# Mutating a minibinder against methylated-DNA--[protein]-cysteine S-methyltransferase

The target is methylated-DNA--[protein]-cysteine S-methyltransferase from Actinomycetaceae.

Target sequence: MLTWTTTSSPLGELMLMATEKGIVRVAFEREGFGAVRERVARALGAGLVEDARPFAEAESQLDGYWSAGRRAFDLPLDWSLTSGFHGEVERLLPSIPYGETLTYSRLAALAGRPKAHRAAASACARNPLPIIVPCHRVTRRDGGLGGYLGGIDAKRFLLDLEKAATR

Starting binder sequence: MSRVEKVLEQVEEVYEEFLEEFYRRGLSPDTSDPRYRILLGRANFAFRRSRRVAEREPDEEKALRLLREMLRLMKEALERLRRRR

Predicted starting complex, target first:
Amino acid sequence: MLTWTTTSSPLGELMLMATEKGIVRVAFEREGFGAVRERVARALGAGLVEDARPFAEAESQLDGYWSAGRRAFDLPLDWSLTSGFHGEVERLLPSIPYGETLTYSRLAALAGRPKAHRAAASACARNPLPIIVPCHRVTRRDGGLGGYLGGIDAKRFLLDLEKAATR
Amino acid sequence: MSRVEKVLEQVEEVYEEFLEEFYRRGLSPDTSDPRYRILLGRANFAFRRSRRVAEREPDEEKALRLLREMLRLMKEALERLRRRR
């Protein structure tokens, strides 16, 4: 069974989805919540139920993150939407300290494939759990932000939020 | 007026003060200064979160707790805005 809810953020509405194992998807409003729900339900072979109750802790932690009172998430995550090298890269993202960034090339090297910066960038762009799994902390070598599922303004906001909190 | 509605009204009043101060200084939502973008983002979040809690949370004590947190966040945002020169 696949549960979902929407919640407020400085970036607009977010949608959260969960399985019995934990949070499986975080989506930005611009992605089209209905389309995202259908894709995830199809990928997991699961029915959809709107229910905010399983998300109470996630919402509390997100509220703390927006207020800069929380720097890391401690939530059960379900990694079912990703696998292989992409999953390995995405699992490394929480090791990037709050308020800091890495390049895609450096992330690829940390994942054991120093030449695979395009694959690392793809893993970040396809991260099903943005914000909670901090793919916003990975940028281009030239200083450009690169792509982001929530759009460039959202990525900039998250980076600015974390930078302000560390000063 | 219910207790929840009274706290929501306080959040809305502080939000109006924040917006008035923000725009009186000639700032806009697309300002290049991240300090002001963050303050605006937090004020907008506190406002939207408060309205959603007031509309959807059936447990009055939980709603009051959440709204009071959003009021605190909103007041902090206004205070930080006023301290900047």
């Amino acid at each position: 069974m696949l549960t979902w809810t929407t919640t407020s953020s400085p970036l607009g509405e977010l949608m959260l989805m969960a399985t019995e194992k934990g949070i499986v998807r975080v989506a930005f409003e611009r992605e089209g919540f209905g389309a995202v729900r259908e894709r995830v339900a199809r990928a997991l072979g699961a029915g959809l139920v709107e229910d905010a109750r399983p998300f109470a802790e996630a919402e509390s932690q997100l509220d703390g993150y927006w207020s800069a009172g929380r720097r890391a998430f401690d939530l059960p995550l379900d990694w079912s939407l990703t696998s292989g090298f992409h999953g390995e890269v995405e699992r490394l993202l929480p090791s990037i300290p709050y308020g800091e960034t890495l390049t895609y090339s450096r992330l690829a090297a940390l994942a054991g494939r120093p030449k695979a910066h395009r694959a690392a960038a793809s893993a970040c762009a396809r991260n099903p759990l943005p914000i909670i799994v901090p793919c916003h902390r990975v940028t281009r070598r030239d200083g450009g932000l690169g792509g982001y599922l929530g759009g460039i303004d959202a990525k900039r906001f998250l980076l600015d939020l974390e930078k302000a909190a560390t000063r | 007026m219910s207790r929840v509605e009274k706290v929501l009204e306080q959040v809305e009043e502080v939000y109006e003060e924040f917006l008035e101060e923000f725009y009186r200084r000639g700032l806009s939502p697309d300002t290049s200064d991240p300090r002001y973008r963050i303050l605006l983002g937090r004020a907008n979040f506190a406002f939207r979160r408060s309205r959603r809690v007031a509309e959807r949370e059936p447990d009055e004590e939980k709603a009051l707790r959440l709204l009071r947190e959003m009021l605190r966040l909103m007041k902090e945002a206004l205070e930080r805005l006023r301290r900047r020169r």

Every structure and outcome described here is computed, and none is measured.

## Trial 1: I38W+R42W

The starting binder is the first template, the best design so far. On its second helix, I38 rests against target F157, D160 and L161, while R42 grazes target W66, S67, A68 and L161.

I38W+R42W is predicted to fall far short of the template, which stays. No reliable binding arrangement emerges. The bulky rings may crowd the interface, though either mutation could be responsible.

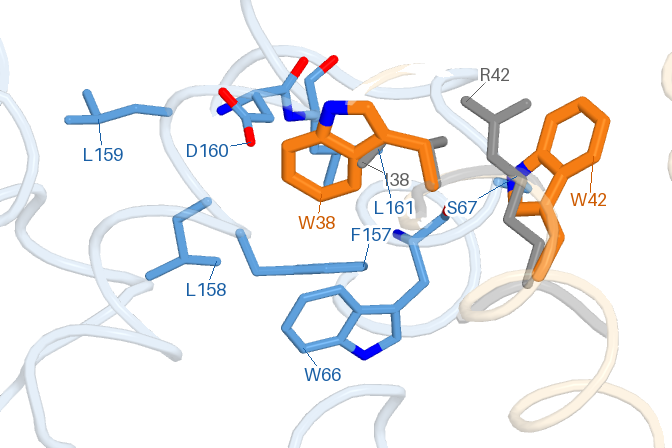
I38W+R42W overlaid on the template's pose near target W66, S67, F157, D160 and L161, with old side chains gray, new ones orange and target residues blue. The close-ups each come from a single predicted structure, whose polar contacts are dashed; the text counts only contacts that most of the models share.

## Trial 2: R42I+R52K

Binder R42 only brushes the surface around target W66. Farther along helix 2, R52 hydrogen-bonds to the backbone and side chain of target T6 and forms a salt bridge with target E13.

With R42I+R52K built in, the target is expected to find the binder a far looser partner, so the pair is dropped. Its placement is uncertain. Isoleucine's branched, nonpolar side chain may suit position 42 poorly, but this trial cannot separate the mutations.

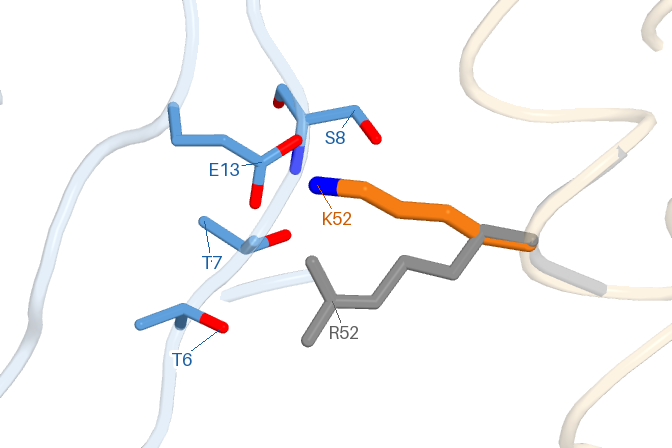
R52K overlaid on the template's pose, beside target T6, T7, S8 and E13.

## Trial 3: R48W+R52T

Both arginines lie on helix 2. Binder R48 hydrogen-bonds to the backbone of S9 in a target loop, and binder R52 engages target strand residues T6 and E13.

According to the prediction, R48W+R52T makes the binder worse at holding the target, and the template stands. The new contacts cannot be trusted. Threonine may be too short and lack the charge to engage target E13, or tryptophan may fit awkwardly beside the loop.

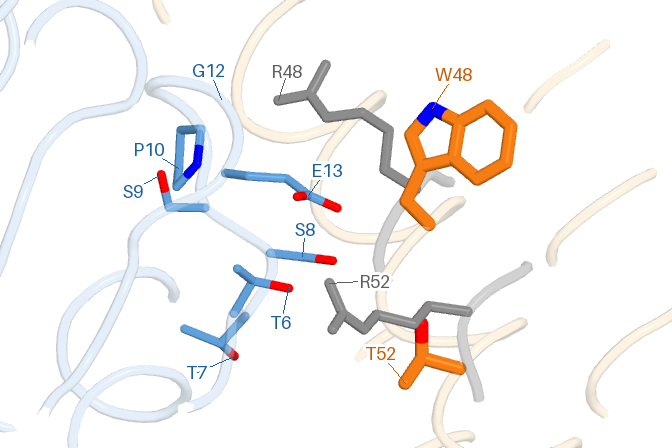
R48W+R52T with target T6, S8, S9, P10 and E13.

## Trial 4: P34N

Binder P34, early in helix 2, sits against D160 on a target helix.

P34N underperforms the template by a large predicted margin and is discarded. There is no dependable pose to inspect. Proline restricts the backbone and is often comfortable at the start of a helix, so asparagine may sacrifice both local rigidity and a compact packing surface.

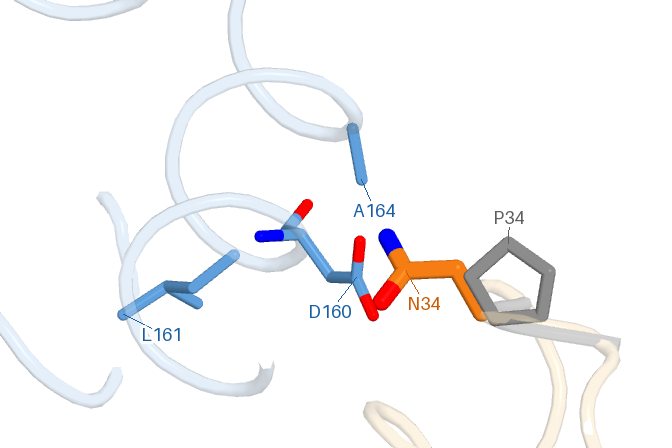
P34N overlaid on the template's pose, near target D160, L161 and A164.

## Trial 5: I38T+G41K

Binder I38 contacts target F157, D160 and L161. About a turn along the helix, G41 lies just within reach of target P10 and F157.

A binder carrying I38T+G41K is modelled as a much looser partner, leaving the template in place. Its position on the target is unresolved. Threonine offers less nonpolar surface, and lysine needs room that glycine does not; either could account for the loss.

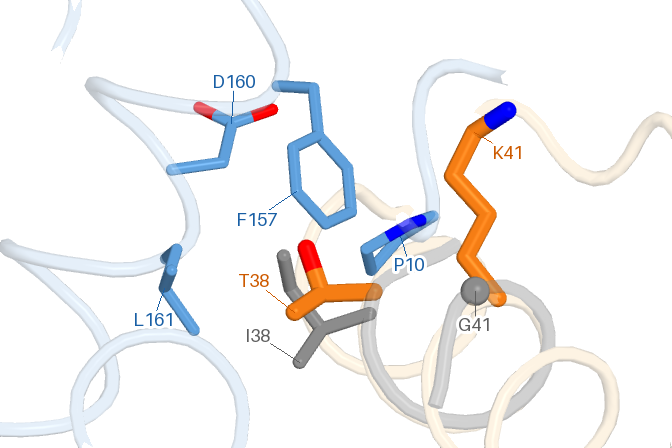
I38T+G41K with target P10, F157, D160 and L161.

## Trial 6: R42Q

Binder R42, in the middle of helix 2, makes only glancing contact with target W66, S67, A68 and L161.

The prediction has R42Q making the binder far better at holding the target, and this variant becomes the template. Q42 hydrogen-bonds to the backbone of target W66. The shorter, neutral side chain probably places its amide well, while avoiding the cost of bringing an unpaired charge into the interface.

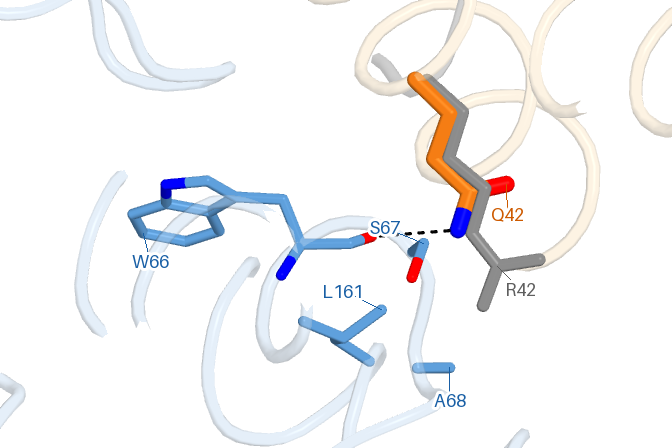
R42Q with target W66, S67, A68 and L161.

## Trial 7: I38F+G41I

In the new template, I38 still nestles against target F157, D160 and L161, and G41 skims target P10 and F157.

The computed standing of I38F+G41I is far below the template, so neither mutation is kept. No convincing complex results. Both replacements are hydrophobic but larger, which suggests that space is limited at one or both positions.

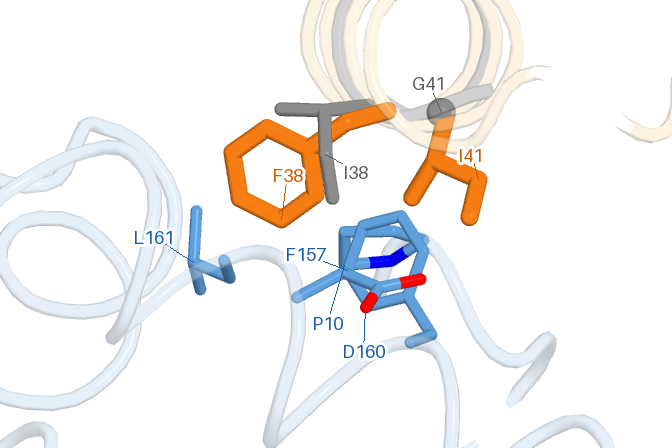
I38F+G41I overlaid on the template's pose, near target P10, F157, D160 and L161.

## Trial 8: Q42I+R49L

Binder Q42 bonds to the backbone of target W66. Two turns along, R49 leans on target S8 and forms a salt bridge with target D63.

If Q42I+R49L is introduced, the target is predicted to find a far looser partner, and the template is retained. The pose is unreliable, but neither new side chain can form a hydrogen bond or salt bridge. Losing either polar interaction could explain the drop.

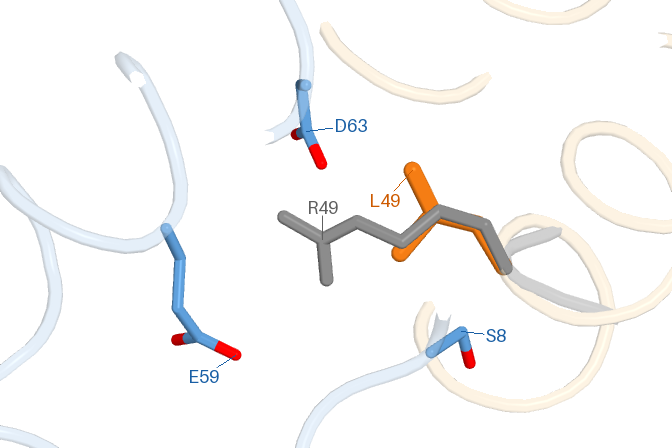
R49L overlaid on the template's pose, beside target S8, E59 and D63.

## Trial 9: R37F+G41S

Binder R37, on helix 2, forms a salt bridge with target D160 while lying near the positive charge of target R156. Binder G41 lightly touches target P10 and F157.

By the prediction, R37F+G41S leaves the binder much worse at holding the target, and the pair is set aside. The binding geometry is unclear. Phenylalanine cannot pair with the aspartate's charge, a plausible cause, although even a small serine might crowd position 41.

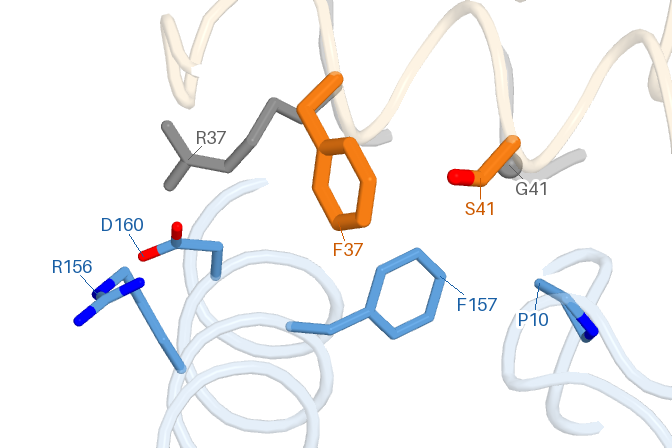
R37F+G41S with target P10, R156, F157 and D160.

## Trial 10: I38E

Binder I38 covers a patch of target helix formed by F157, D160 and L161.

I38E trails the template badly in the prediction and is not carried forward. No trustworthy pose is available, but this single mutation shows that position 38 matters on its own. Glutamate would probably put a negative charge against nonpolar side chains and close to the acidic target D160.

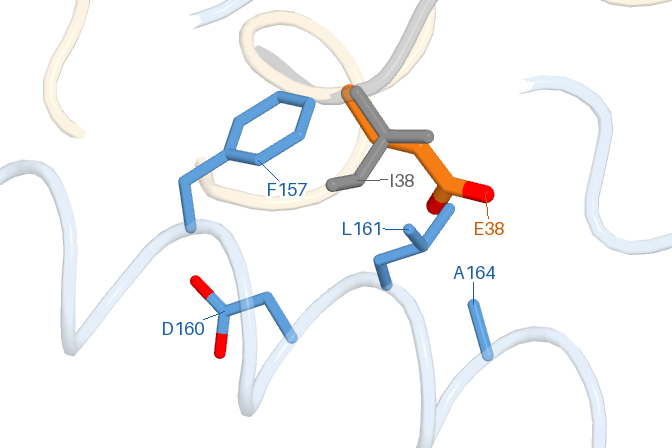
I38E overlaid on the template's pose, near target F157, D160, L161 and A164.

## Trial 11: F45L+L73D

Binder F45, on helix 2, fits against target S8, S9, P10, D63 and W66. Binder L73 reaches from helix 3 to target S67.

With F45L+L73D, the binder is expected to be a much looser partner, so the template remains. The variant cannot be placed with confidence. Leucine may fill the ring's space poorly, or aspartate may disturb the packing of helix 3.

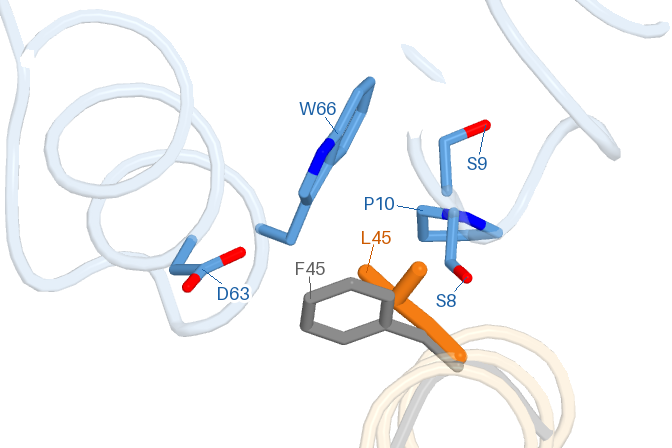
F45L overlaid on the template's pose, among target S8, S9, P10, D63 and W66.

## Trial 12: R37K

Binder R37 pairs with the negative charge of target D160, with target R156 close by.

R37K is computed to make the binder far worse at holding the target, and arginine stays. K37 loses the salt bridge and merely brushes target F157. Positive charge alone seems insufficient: the pairing probably depends on arginine's longer reach and flat guanidinium group.

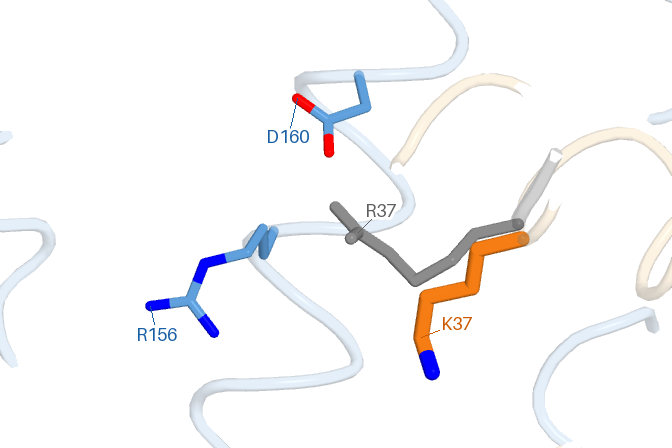
R37K with target R156 and D160.

## Trial 13: F45L

Binder F45 spans the target's S8, S9 and P10 and its helical D63 and W66. This time binder L73 is untouched.

Against the template, F45L has a far lower predicted standing and is rejected. Again the pose is uncertain, but the change at position 45 is enough for a large loss without L73D. A broad aromatic ring likely joins these target surfaces in a way the smaller leucine cannot.

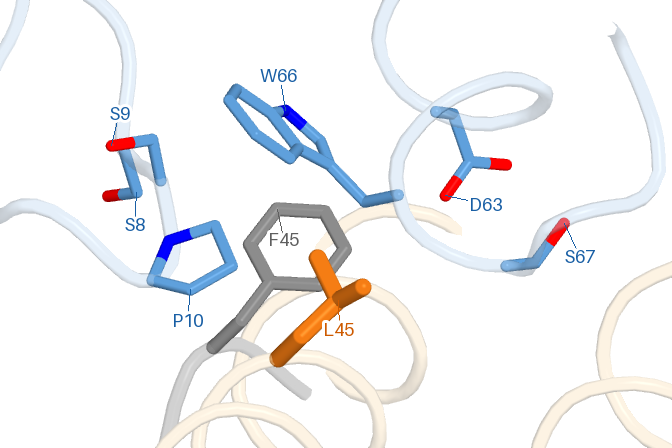
F45L with target S8, S9, P10, D63, W66 and S67.

## Trial 14: R37V

Binder R37 experiences both attraction to target D160 and possible repulsion from target R156.

Once R37V is engineered in, the modelled binder is a far looser partner, and the template is unchanged. V37 only grazes target F157, the salt bridge disappears, and binder R49 loses its packing against target S8. As with lysine, the missing bridge is the likely cause, apparently outweighing any relief from repulsion.

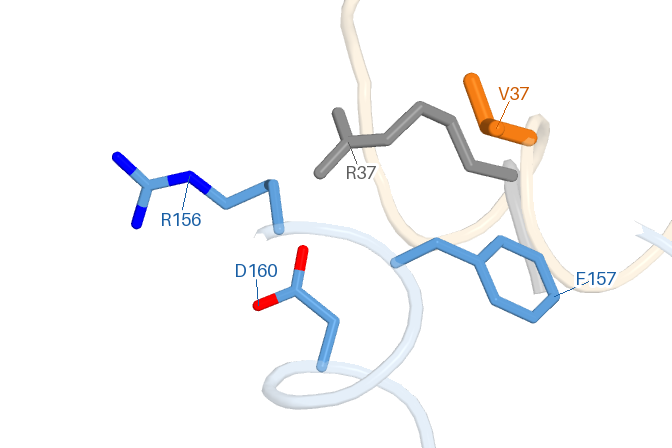
R37V with target R156, F157 and D160.

## Trial 15: Y15H+R52K

Binder Y15, on helix 1, has no consistent target contact. Binder R52 rests against target T6, hydrogen-bonds to its backbone and side chain, and pairs with target E13.

According to the prediction, Y15H+R52K makes the binder better at holding the target, and both mutations enter the template. H15 likewise makes no lasting contact. K52 keeps the hydrogen bonds and salt bridge but not the packing, and binder I38 stops packing against target F157.

These contacts do not explain the gain, and neither mutation can be credited alone. Lysine's acceptability here does suggest that R42I was the liability in trial 2.

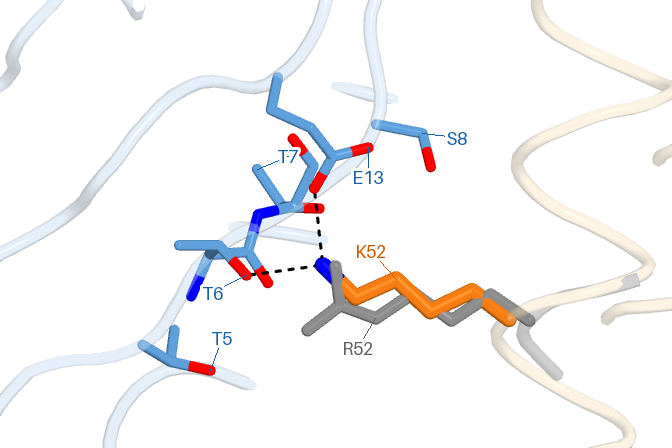
R52K with target T5, T6, T7, S8 and E13.

## Trial 16: R35V+R48A

On binder helix 2, R35 has no persistent contact with the target, while R48 hydrogen-bonds to the backbone of target S9.

R35V+R48A is predicted to outperform the template and replaces it. V35 does not engage the target steadily either, A48 just grazes target S8, and binder R49 loses its packing against that serine. The hydrogen bond to target S9 is evidently dispensable here, but the contacts leave the improvement unexplained. Less crowding of positive charges along the helix may help, through either mutation or both.

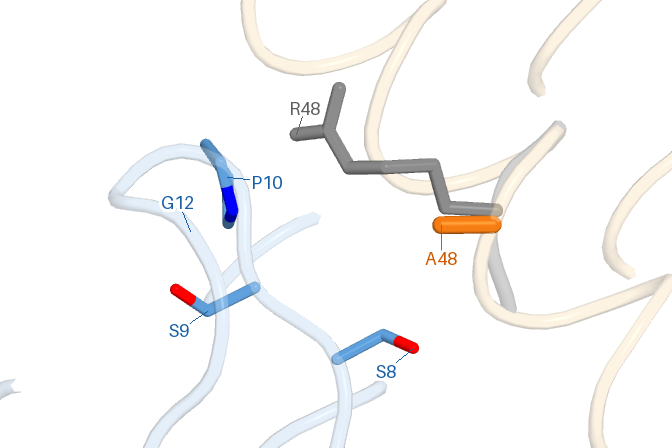
R48A with target S8, S9, P10 and G12.

## Trial 17: K52H

Binder K52 hydrogen-bonds to target T6 and forms a salt bridge with target E13.

With K52H in place, the target is expected to find the binder a looser partner, so lysine stays. H52 makes only faint contact with target T6 and S8, although binder R49 regains its packing against target S8. Histidine, shorter and mostly neutral, probably cannot sustain the polar interactions that arginine and lysine provide.

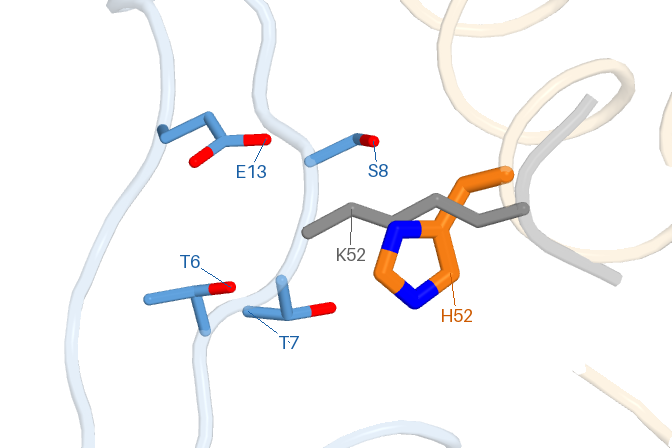
K52H with target T6, T7, S8 and E13.

## The final design

The best design overall comes from trial 16 and carries Y15H+R35V+R42Q+R48A+R52K. It is predicted to be far better than the starting binder, and its interface is modelled with confidence.

Final sequence: MSRVEKVLEQVEEVHEEFLEEFYRRGLSPDTSDPVYRILLGQANFAFARSRKVAEREPDEEKALRLLREMLRLMKEALERLRRRR

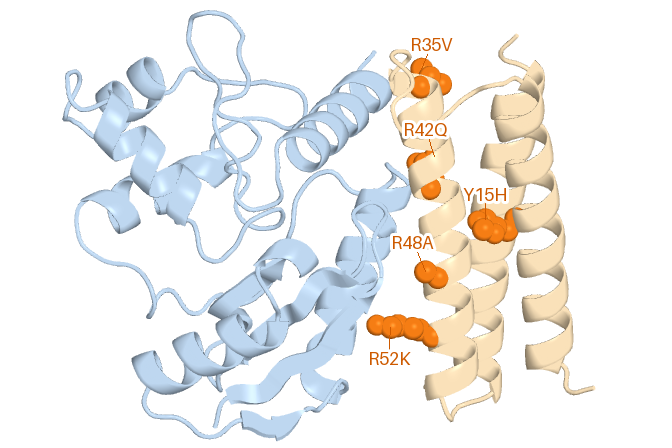
The final complex, with the target pale blue, the binder pale orange and side chains that differ from the start as orange spheres.

## What this target wants from a binder

The predictions favor an interface carried by binder helix 2, with L73 from helix 3 resting against target S67. Packing comes from proline at 34 against target D160, isoleucine at 38 against target D160 and L161, and phenylalanine at 45 between the target's S8–P10 stretch and its D63 and W66.

The favored polar residues combine suitable chemistry with suitable reach: arginine at 37 for target D160, glutamine at 42 for the backbone of target W66, and lysine or arginine at 52 for target T6 and E13. Binder R49, which finally pairs with target E59 and D63, and the tiny binder G41 also look worth keeping, although they, like L73, are changed only alongside other positions. Position 48 tolerates alanine.

The predictions disfavor asparagine at 34, lysine or valine at 37, glutamate at 38, leucine at 45 and histidine at 52. Less directly, the paired mutations argue against aromatic bulk at 38 and hydrophobic side chains at 42.